User: How can an antibody grip a site that mixes exposed glutamates with aromatic rings, prolines and bare backbone? The target is a periplasmic divalent cation tolerance protein from Xanthobacteraceae.

Target: MDLKLVYSTFPSVASAEAVARTVVAERLAACANILPTMISVYAWQGVMERADEVVLLLKTTATCAADLMARVKAEHPYEVPAIVLIPLAGADSDFAAWVGAQTRPGGLPRG

Starting Fv: VH: EVQLVESGGGLVKPGGSLRLSCAASGYTFNSYHIHWVRQAPGKGLEWIGYINSSADTTHYNEKFKTRFTISVDKAKNSAYLQMNSLRAEDTAVYYCTRGVFRKIYLYYWGQGTLVTVSS VL: DIQMTQSPSSLSASVGDRVTITCRASEDKEYKLAWYQQKPGKVPKLLIYDTSKLQTGVPSRFSGTGSGTDYTLTISSLQPEDVATYFCQQHYGTLYTFGQGTKLEIK

A model of the two together, with the target as the first chain:
């Protein structure tokens, strides 16, 4: 089982959780981790910005990753969000099997 | 030089339909969301919804979801607000707005188009 | 549904006065509030984003604070060009909500 992480950043826990619930319910990701505090530093309109943001990490399979990233973008509150795929060198085999059991290539609504 | 220009407003009778247009220029249209916001005369602002132009996904204020539909024509760099089953309380100036990169705020505003719903 | 209630609904003050406008959310969430200024006959303009950050080109007499349910816009020394209606706006999940507005006039 070839696992991937999808990393994305959000303006709030609420927005990250809304996307997390959607993609887990649709079986595009097995689970989500929400890191409720992260400091972003970037330039915007000529000023160095410091913003409090939220990190979303999604655990999925290689076969679901593209559809997962597309779904995250479709529901993302940012227009050009950070959505990146992180390849993994390995994973615990029992965890990888669980991730595979929780996901479905192409994803489907649970309802 | 981002510009948003609304059109298609006018007088319509209760129960009628109207389609508003938002012509966008000065930026890469498919990279940004387009929001619709309305303002009844002498009243406050009311958010209607937005469309993610790249994914064609929409998000609505639940108040409007059954009567209003947001869409885009990417070839024309335009967004639309289809309004059905109009009521007197839908009388307002309708704005299209756009956010900015990695922000959730409504930064660019068109000049608005007036819709009047009256017998 | 989340409602944003602004206070006061209207206000009249003198040039040089400190003006405070509040915005109260119906639910205790961590919002990222924006404040918009709409001068008579004009479209809304962003003043404050992320609760307390000043938009480029906005005079430093404007400031924002708040957390939880209570948020405040302050004008430290009112100027004649500040005659406008002011709106707060929250974002939660995929939803946007405006306050009903506060109309500010000069005595």
């Amino acid at each position: 089982m070839d696992l991937k992480l999808v990393y994305s950043t959000f303006p709030s826990v609420a927005s990250a959780e809304a996307v997390a619930r959607t993609v887990v319910a649709e079986r595009l990701a097995a689970c989500a981790n929400i890191l409720p505090t992260m400091i972003s530093v970037y330039a915007w309109q000529g000023v160095m910005e410091r913003a409090d943001e939220v990190v979303l990490l999604l655990k999925t399979t290689a076969t679901c990753a593209a559809d997962l990233m597309a779904r995250v973008k479709a529901e993302h509150p940012y227009e050009v969000p950070a959505i990146v795929l992180i390849p993994l060198a390995g994973a615990d085999s029992d965890f990888a099997a669980w991730v595979g059991a929780q996901t479905r290539p192409g994803g489907l609504p649970r309802g | 030089e981002v510009q948003l220009v609304e059109s298609g407003g006018g007088l319509v009778k209760p129960g009628g339909s109207l389609r508003l247009s938002c012509a966008a220029s000065g930026y890469t249209f498919n990279s940004y969301h387009i929001h619709w916001v309305r303002q009844a005369p002498g009243k406050g602002l009311e958010w209607i919804g937005y469309i993610n132009s790249s994914a064609d996904t929409t998000h609505y204020n639940e108040k409007f979801k059954t009567r209003f539909t947001i869409s885009v024509d990417k070839a024309k760099n335009s967004a639309y607000l289809q309004m059905n089953s109009l009521r007197a309380e839908d009388t307002a100036v309708y704005y299209c707005t756009r956010g900015v990169f990695r922000k959730i705020y409504l930064y660019y505003w068109g000049q608005g188009t007036l819709v009047t719903v009256s017998s | 549904d989340i409602q944003m209630t602004q206070s006061p609904s209207s206000l009249s003050a003198s040039v040089g006065d400190r003006v405070t406008i509040t915005c109260r959310a119906s639910e205790d969430k961590e919002y990222k509030l924006a404040w918009y200024q709409q001068k008579p006959g004009k479209v809304p303009k962003l003043l404050i984003y992320d609760t307390s950050k000043l938009q480029t080109g906005v005079p430093s007499r404007f400031s924002g604070t708040g957390s939880g349910t209570d948020y405040t816009l302050t004008i430290s020394s009112l100027q004649p060009e500040d005659v406008a209606t002011y709106f707060c706006q929250q974002h939660y999940g995929t939803l946007y909500t405006f306050g009903q507005g506060t109309k500010l006039e000069i005595k």

Advisor: Charges and backbone need polar partners, while the rings offer nonpolar packing. The structures and outcomes here are computed predictions, with no binding measured. HC and LC mark the antibody's heavy and light chains, each numbered sequentially; unmarked residues are the target's. Each trial is compared with the parent sequence, the best design so far.

User: Do HC Ile104Pro, LC Lys32Ala and LC Gly93Val tend to improve or spoil binding?

Advisor: They are predicted to do neither, so the parent sequence stays. LC Val93 packs against Ala14 and Ser15, but HC Pro104 and LC Ala32 both let go of Pro11. Gains and losses may cancel.

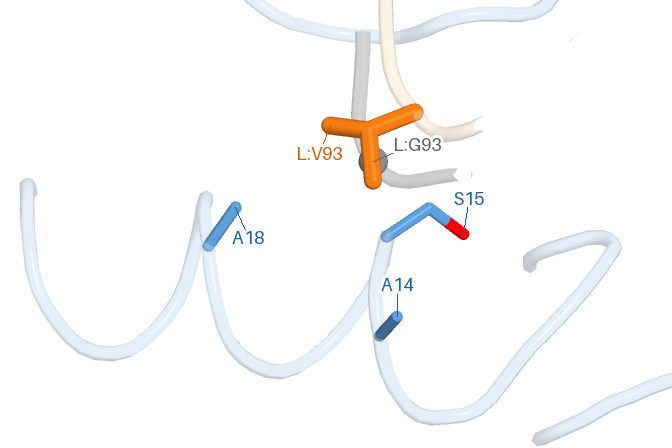
LC Gly93Val by target Ala14 and Ser15, with the old residue gray, the new orange and the target blue. These views use one predicted model apiece and draw its polar contacts as dashes; a bond that most other predictions lack is treated as absent in the text.

User: Suppose HC Val100Ser, HC Phe101Pro, HC Arg102His and LC Thr94Asn are introduced. What happens?

Advisor: Predicted binding improves, and this becomes the parent sequence. HC Pro101 keeps the packing on Val80 and adds backbone hydrogen bonds with Glu79 and Val80, perhaps by bracing the loop. LC Asn94 bonds to Glu75's backbone. HC Ser100 still meets Trp44, and HC His102 makes only glancing contact. No single substitution can take the credit.

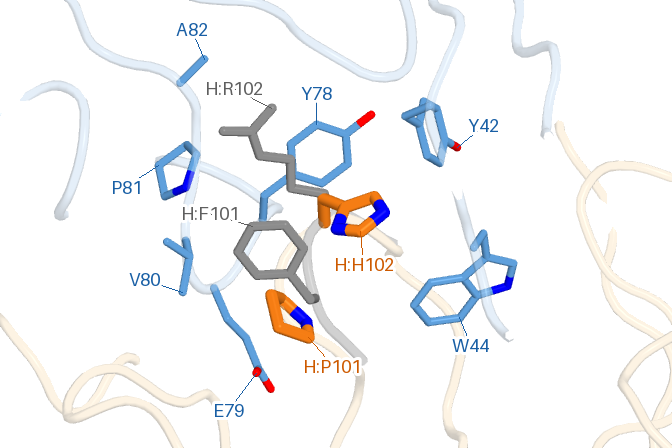
HC Arg102His and HC Phe101Pro near target Tyr78, Glu79 and Val80.

User: Should HC Ser54Gly, HC Pro101Phe, HC His102Pro and HC Ile104Val go into affinity maturation?

Advisor: No; together they undermine predicted binding. HC Gly54 loses Lys73, and HC Val104 loses Pro77. HC Phe101 and HC Pro102 find aromatic packing, but the backbone pairing with Glu79 and Val80 disappears, which may matter more.

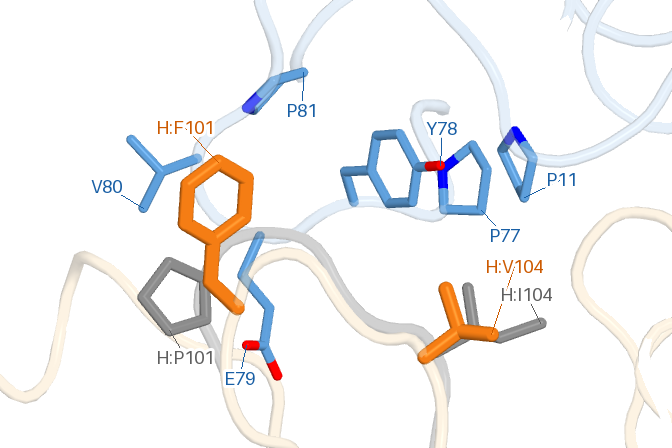
HC Pro101Phe and HC Ile104Val along target Pro77 to Val80.

User: Rate HC Tyr27Phe, HC Tyr32Pro, HC Ala55Gly and HC Ser100Lys as a modification.

Advisor: Harmful, by prediction. HC Gly55 lacks the methyl that rested on Ala74. The other substituted positions keep similar contacts, but HC Ser31 and HC Asn52 lose bonds to the target backbone, suggesting shifted loops.

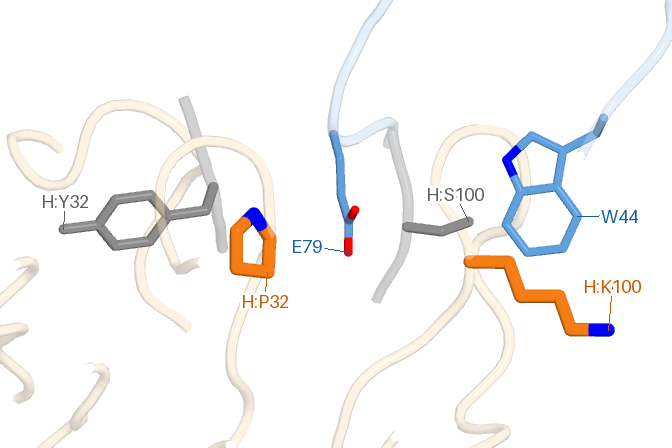
HC Ser100Lys and HC Tyr32Pro with target Trp44 and Glu79.

User: Do HC His33Asn, HC Asn52Phe and HC His102Arg give the target a stronger partner?

Advisor: No, a far weaker one in the model. HC Asn33 gives up the histidine ring's packing on Pro77 and Tyr78. HC Phe52 cannot make asparagine's hydrogen bonds to the Lys73 and Ala74 backbone. A new salt bridge from HC Arg102 to Glu53 apparently cannot compensate.

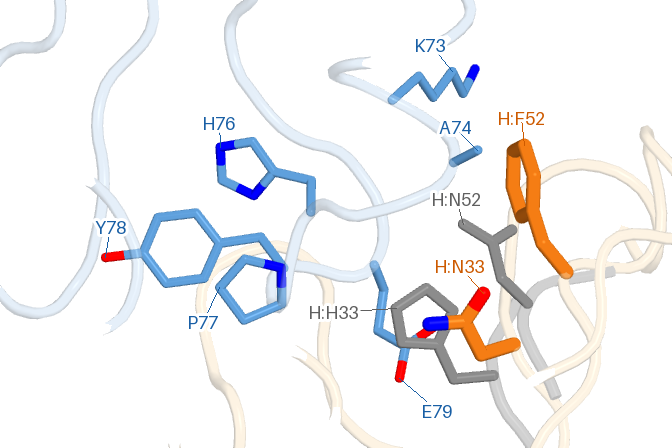
HC His33Asn and HC Asn52Phe along target Lys73 to Glu79.

User: Do HC Thr57Val, HC His102Arg and LC Asn94His help or hurt?

Advisor: Neither, in the prediction, and the parent sequence stays. HC Val57 lacks the hydroxyl that bonded to Ala74, while HC Arg102 gains a bond to Val80's backbone. LC His94 preserves the bond to Glu75's backbone, so histidine seems a workable substitute there.

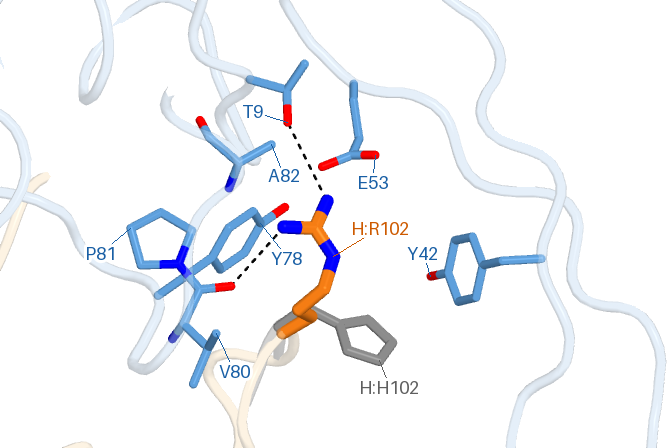
HC His102Arg near target Tyr78 and Val80.

User: What would HC Tyr32Arg, HC Arg98Tyr, LC Tyr49Phe and LC Asn94Thr do to binding?

Advisor: It is expected to weaken sharply. LC Phe49, without its hydroxyl, loses Glu49, and LC Thr94 touches Glu75 without bonding to it. HC Tyr98 only grazes Glu79, while HC Arg32 gains a salt bridge there, seemingly too little to repay the lost hydrogen bonds.

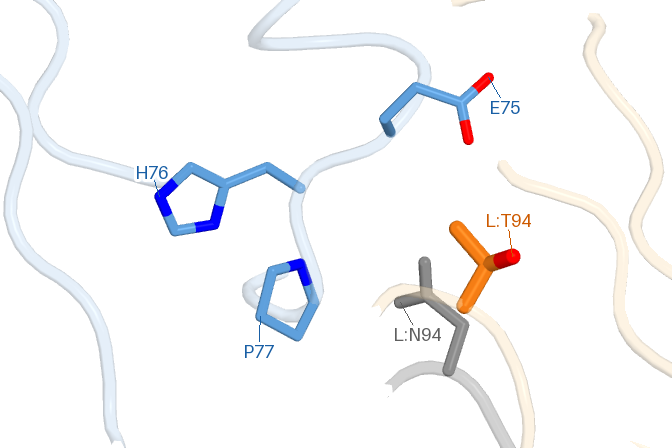
LC Asn94Thr beside target Glu75.

User: Do HC Ile104Val, LC Lys32Leu and LC Gly93Val belong in the maturation round?

Advisor: Yes; they boost predicted binding and make the new parent sequence. LC Leu32 trades lysine's backbone bonds for nonpolar packing on Pro11. LC Val93 reaches Ala14, and HC Val104 holds Pro77 and Tyr78 while releasing Pro11. The first trial also had LC Val93 but lost the other two positions' contacts, so covering this whole nonpolar patch may be what counts.

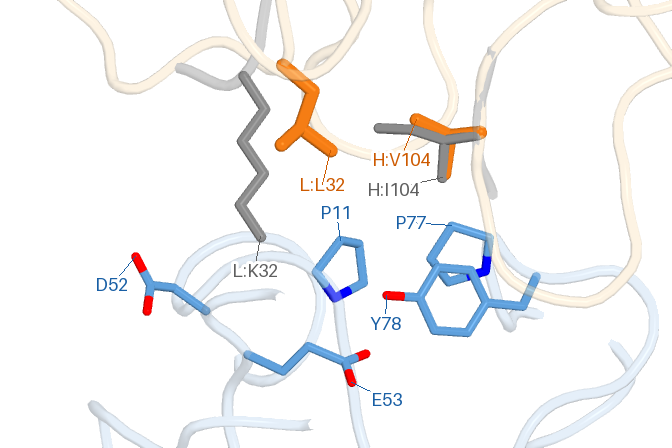
HC Ile104Val and LC Lys32Leu around target Pro11, Pro77 and Tyr78.

User: How do HC Pro101Phe, HC Lys103Arg, LC Leu32Arg and LC Asn94Thr rate?

Advisor: Very harmful, the model suggests. HC Arg103 misses lysine's salt bridge with Glu49, HC Phe101 loses the backbone bond with Glu79, and LC Thr94 leaves Glu75. LC Arg32 swaps packing on Pro11 for backbone bonds. Several anchors go at once, so the blame cannot be divided.

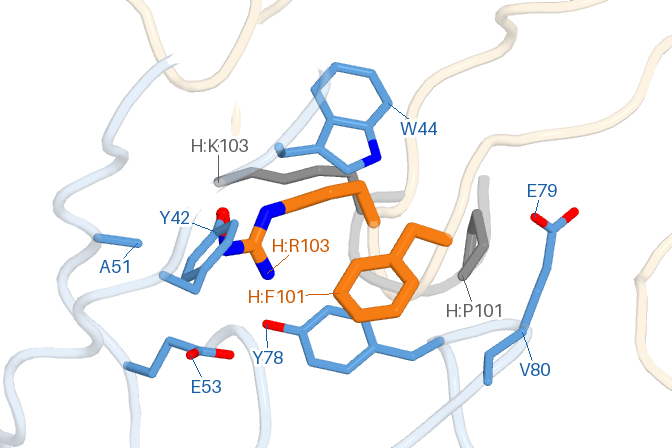
HC Lys103Arg and HC Pro101Phe among target Tyr42, Trp44 and Val80.

User: Is the partner stronger with HC Ser54Trp, HC Pro101Lys, HC His102Leu and HC Lys103Tyr?

Advisor: No, it is predicted to be much weaker. HC Lys101 only brushes Glu79 and Val80, and uncharged HC Tyr103 exchanges the Glu49 salt bridge for a hydrogen bond to Tyr42. HC Leu102 keeps Tyr42 and HC Trp54 adds Ala70, but this packing appears a poor replacement.

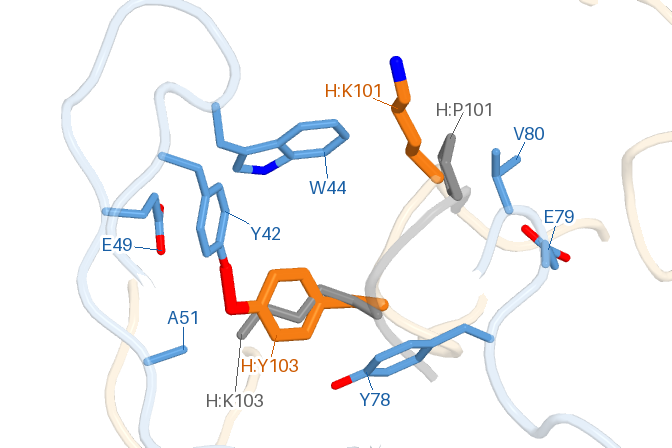
HC Lys103Tyr and HC Pro101Lys near target Tyr42, Glu49 and Glu79.

User: Do HC Tyr32Trp, HC Asn52Tyr and HC Tyr107Trp improve binding or spoil it?

Advisor: They tend to spoil it in the model. Neither tryptophan adds a contact. HC Tyr52 lies against Lys73 and Ala74 without bonding to their backbone, and HC Thr57 loses its bond too. As with phenylalanine, a ring seems ill-suited to this helix end.

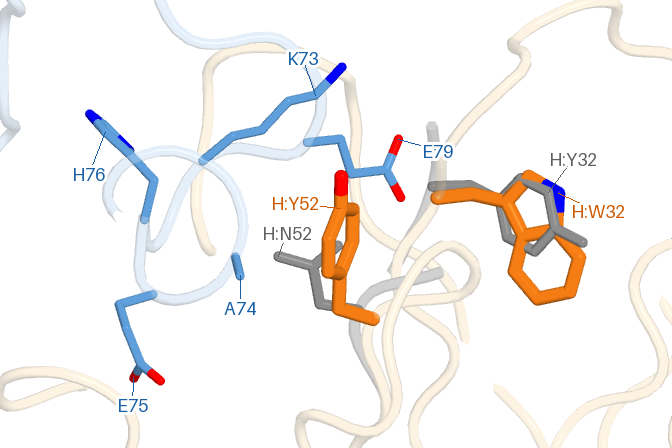
HC Asn52Tyr and HC Tyr32Trp with target Lys73, Ala74 and Glu79.

User: Suppose HC Thr57Val, HC Ser100Asn and HC Lys103Arg go in. What follows?

Advisor: Modelled binding weakens. HC Val57 again loses the bond to Ala74, while HC Asn100 stays on Trp44. HC Arg103 keeps the Glu49 salt bridge this time, but LC Lys53 loses its own, possibly because arginine rearranges that cluster.

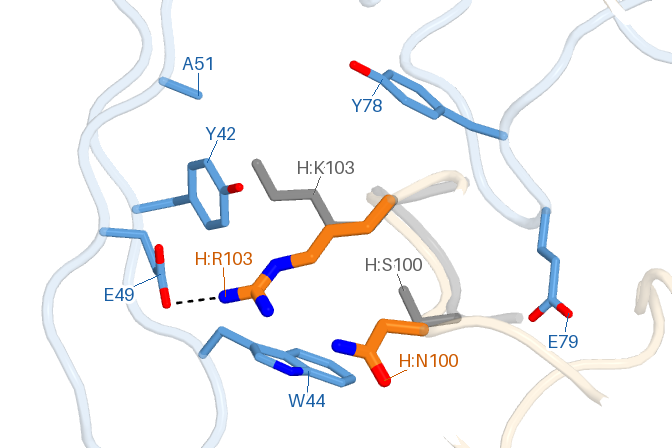
HC Lys103Arg and HC Ser100Asn near target Trp44 and Glu49.

User: Should HC Tyr50Leu, HC Gly99Glu and LC Asp50Pro be taken forward?

Advisor: No; computed binding falls. LC Pro50 removes a negative charge beside Glu49, which ought to help, yet neighboring LC Tyr49 loses its hold on that glutamate. HC Leu50 gives up a faint contact with His76, and HC Glu99 brings a potentially repulsive charge near Glu79.

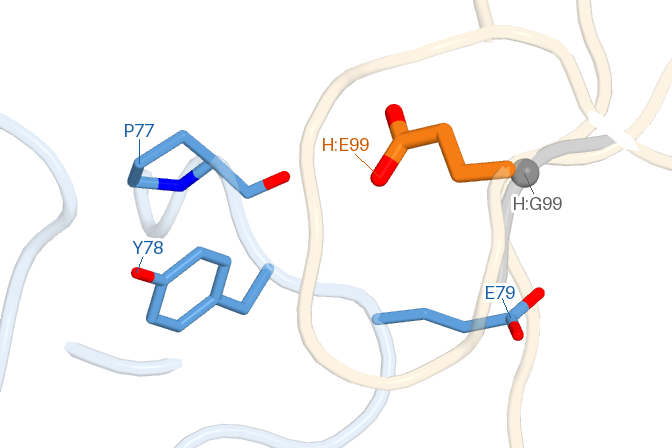
HC Gly99Glu by target Pro77, Tyr78 and Glu79.

User: Rate HC Ser54Gly, HC Pro101Phe, HC His102Arg and LC Leu32Asn.

Advisor: Harmful, according to the prediction. HC Gly54 loses Lys73, and polar LC Asn32 scarcely reaches Pro11. HC Arg102 trades Tyr42 for a salt bridge with Glu53. HC Phe101 retains the backbone pairing here, so those bonds alone evidently do not secure a good outcome.

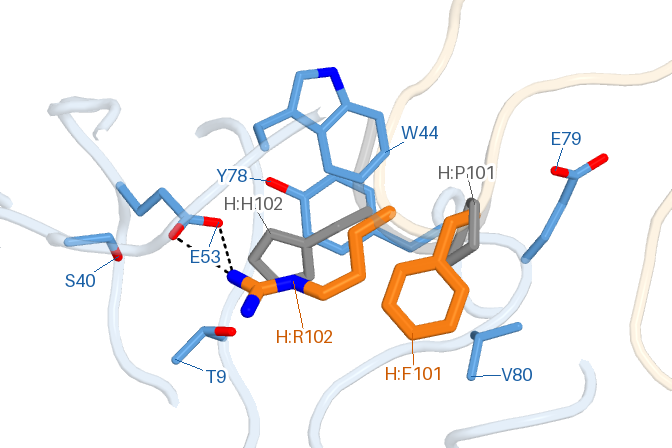
HC Pro101Phe and HC His102Arg with target Glu53, Glu79 and Val80.

User: Do HC Arg98Leu, HC Gly99Lys, LC Lys53Trp and LC Asn94Ile make a stronger partner?

Advisor: No, a far weaker one is predicted. HC Leu98 and LC Trp53 forfeit salt bridges with Glu79 and Glu49, and LC Ile94 loses Glu75. HC Lys99 adds bonds at Pro77 and Glu79, but stripping the glutamates of their partners probably costs more.

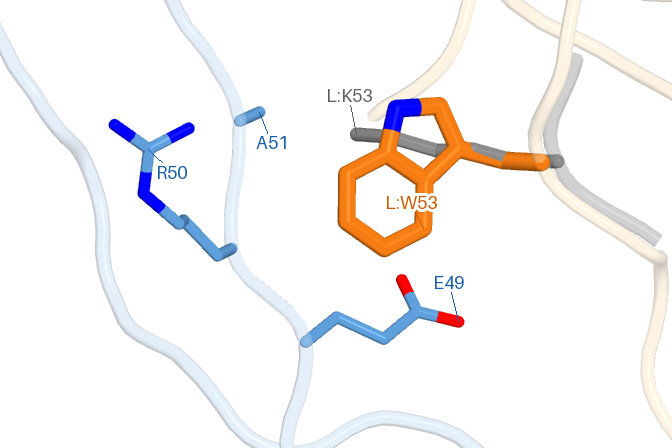
LC Lys53Trp beside target Glu49 and Arg50.

User: Which design is best overall, and what does this target want?

Advisor: The parent sequence from the eighth trial is predicted to bind far better than the start. It carries HC Val100Ser, HC Phe101Pro, HC Arg102His, HC Ile104Val, LC Lys32Leu, LC Gly93Val and LC Thr94Asn.

Final Fv: VH: EVQLVESGGGLVKPGGSLRLSCAASGYTFNSYHIHWVRQAPGKGLEWIGYINSSADTTHYNEKFKTRFTISVDKAKNSAYLQMNSLRAEDTAVYYCTRGSPHKVYLYYWGQGTLVTVSS VL: DIQMTQSPSSLSASVGDRVTITCRASEDKEYLLAWYQQKPGKVPKLLIYDTSKLQTGVPSRFSGTGSGTDYTLTISSLQPEDVATYFCQQHYVNLYTFGQGTKLEIK

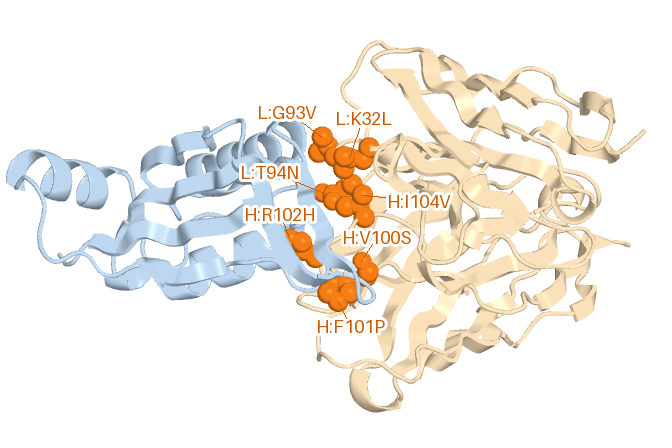
The final complex, with the target pale blue, the antibody pale orange and changed side chains as orange spheres.

The predictions favor polar partners for the glutamates: HC Lys103, LC Lys53 and LC Tyr49 around Glu49, and HC Arg98 at Glu79. Exposed backbone from Lys73 to Glu75 suits compact hydrogen-bond donors, namely HC Asn52, HC Thr57 and asparagine or histidine at LC position 94.

HC Pro101 and HC His33 hold the loop from Pro77 to Val80. Beside them, modest aliphatic side chains are favored: LC Leu32 on Pro11, LC Val93 on Ala14 and HC Val104 on Pro77 and Tyr78.

The predictions disfavor replacing HC Pro101 or HC Lys103, putting aromatic rings at HC position 52, and trading away contacts with Glu49. Every trial combines substitutions, so each single-position preference remains an inference.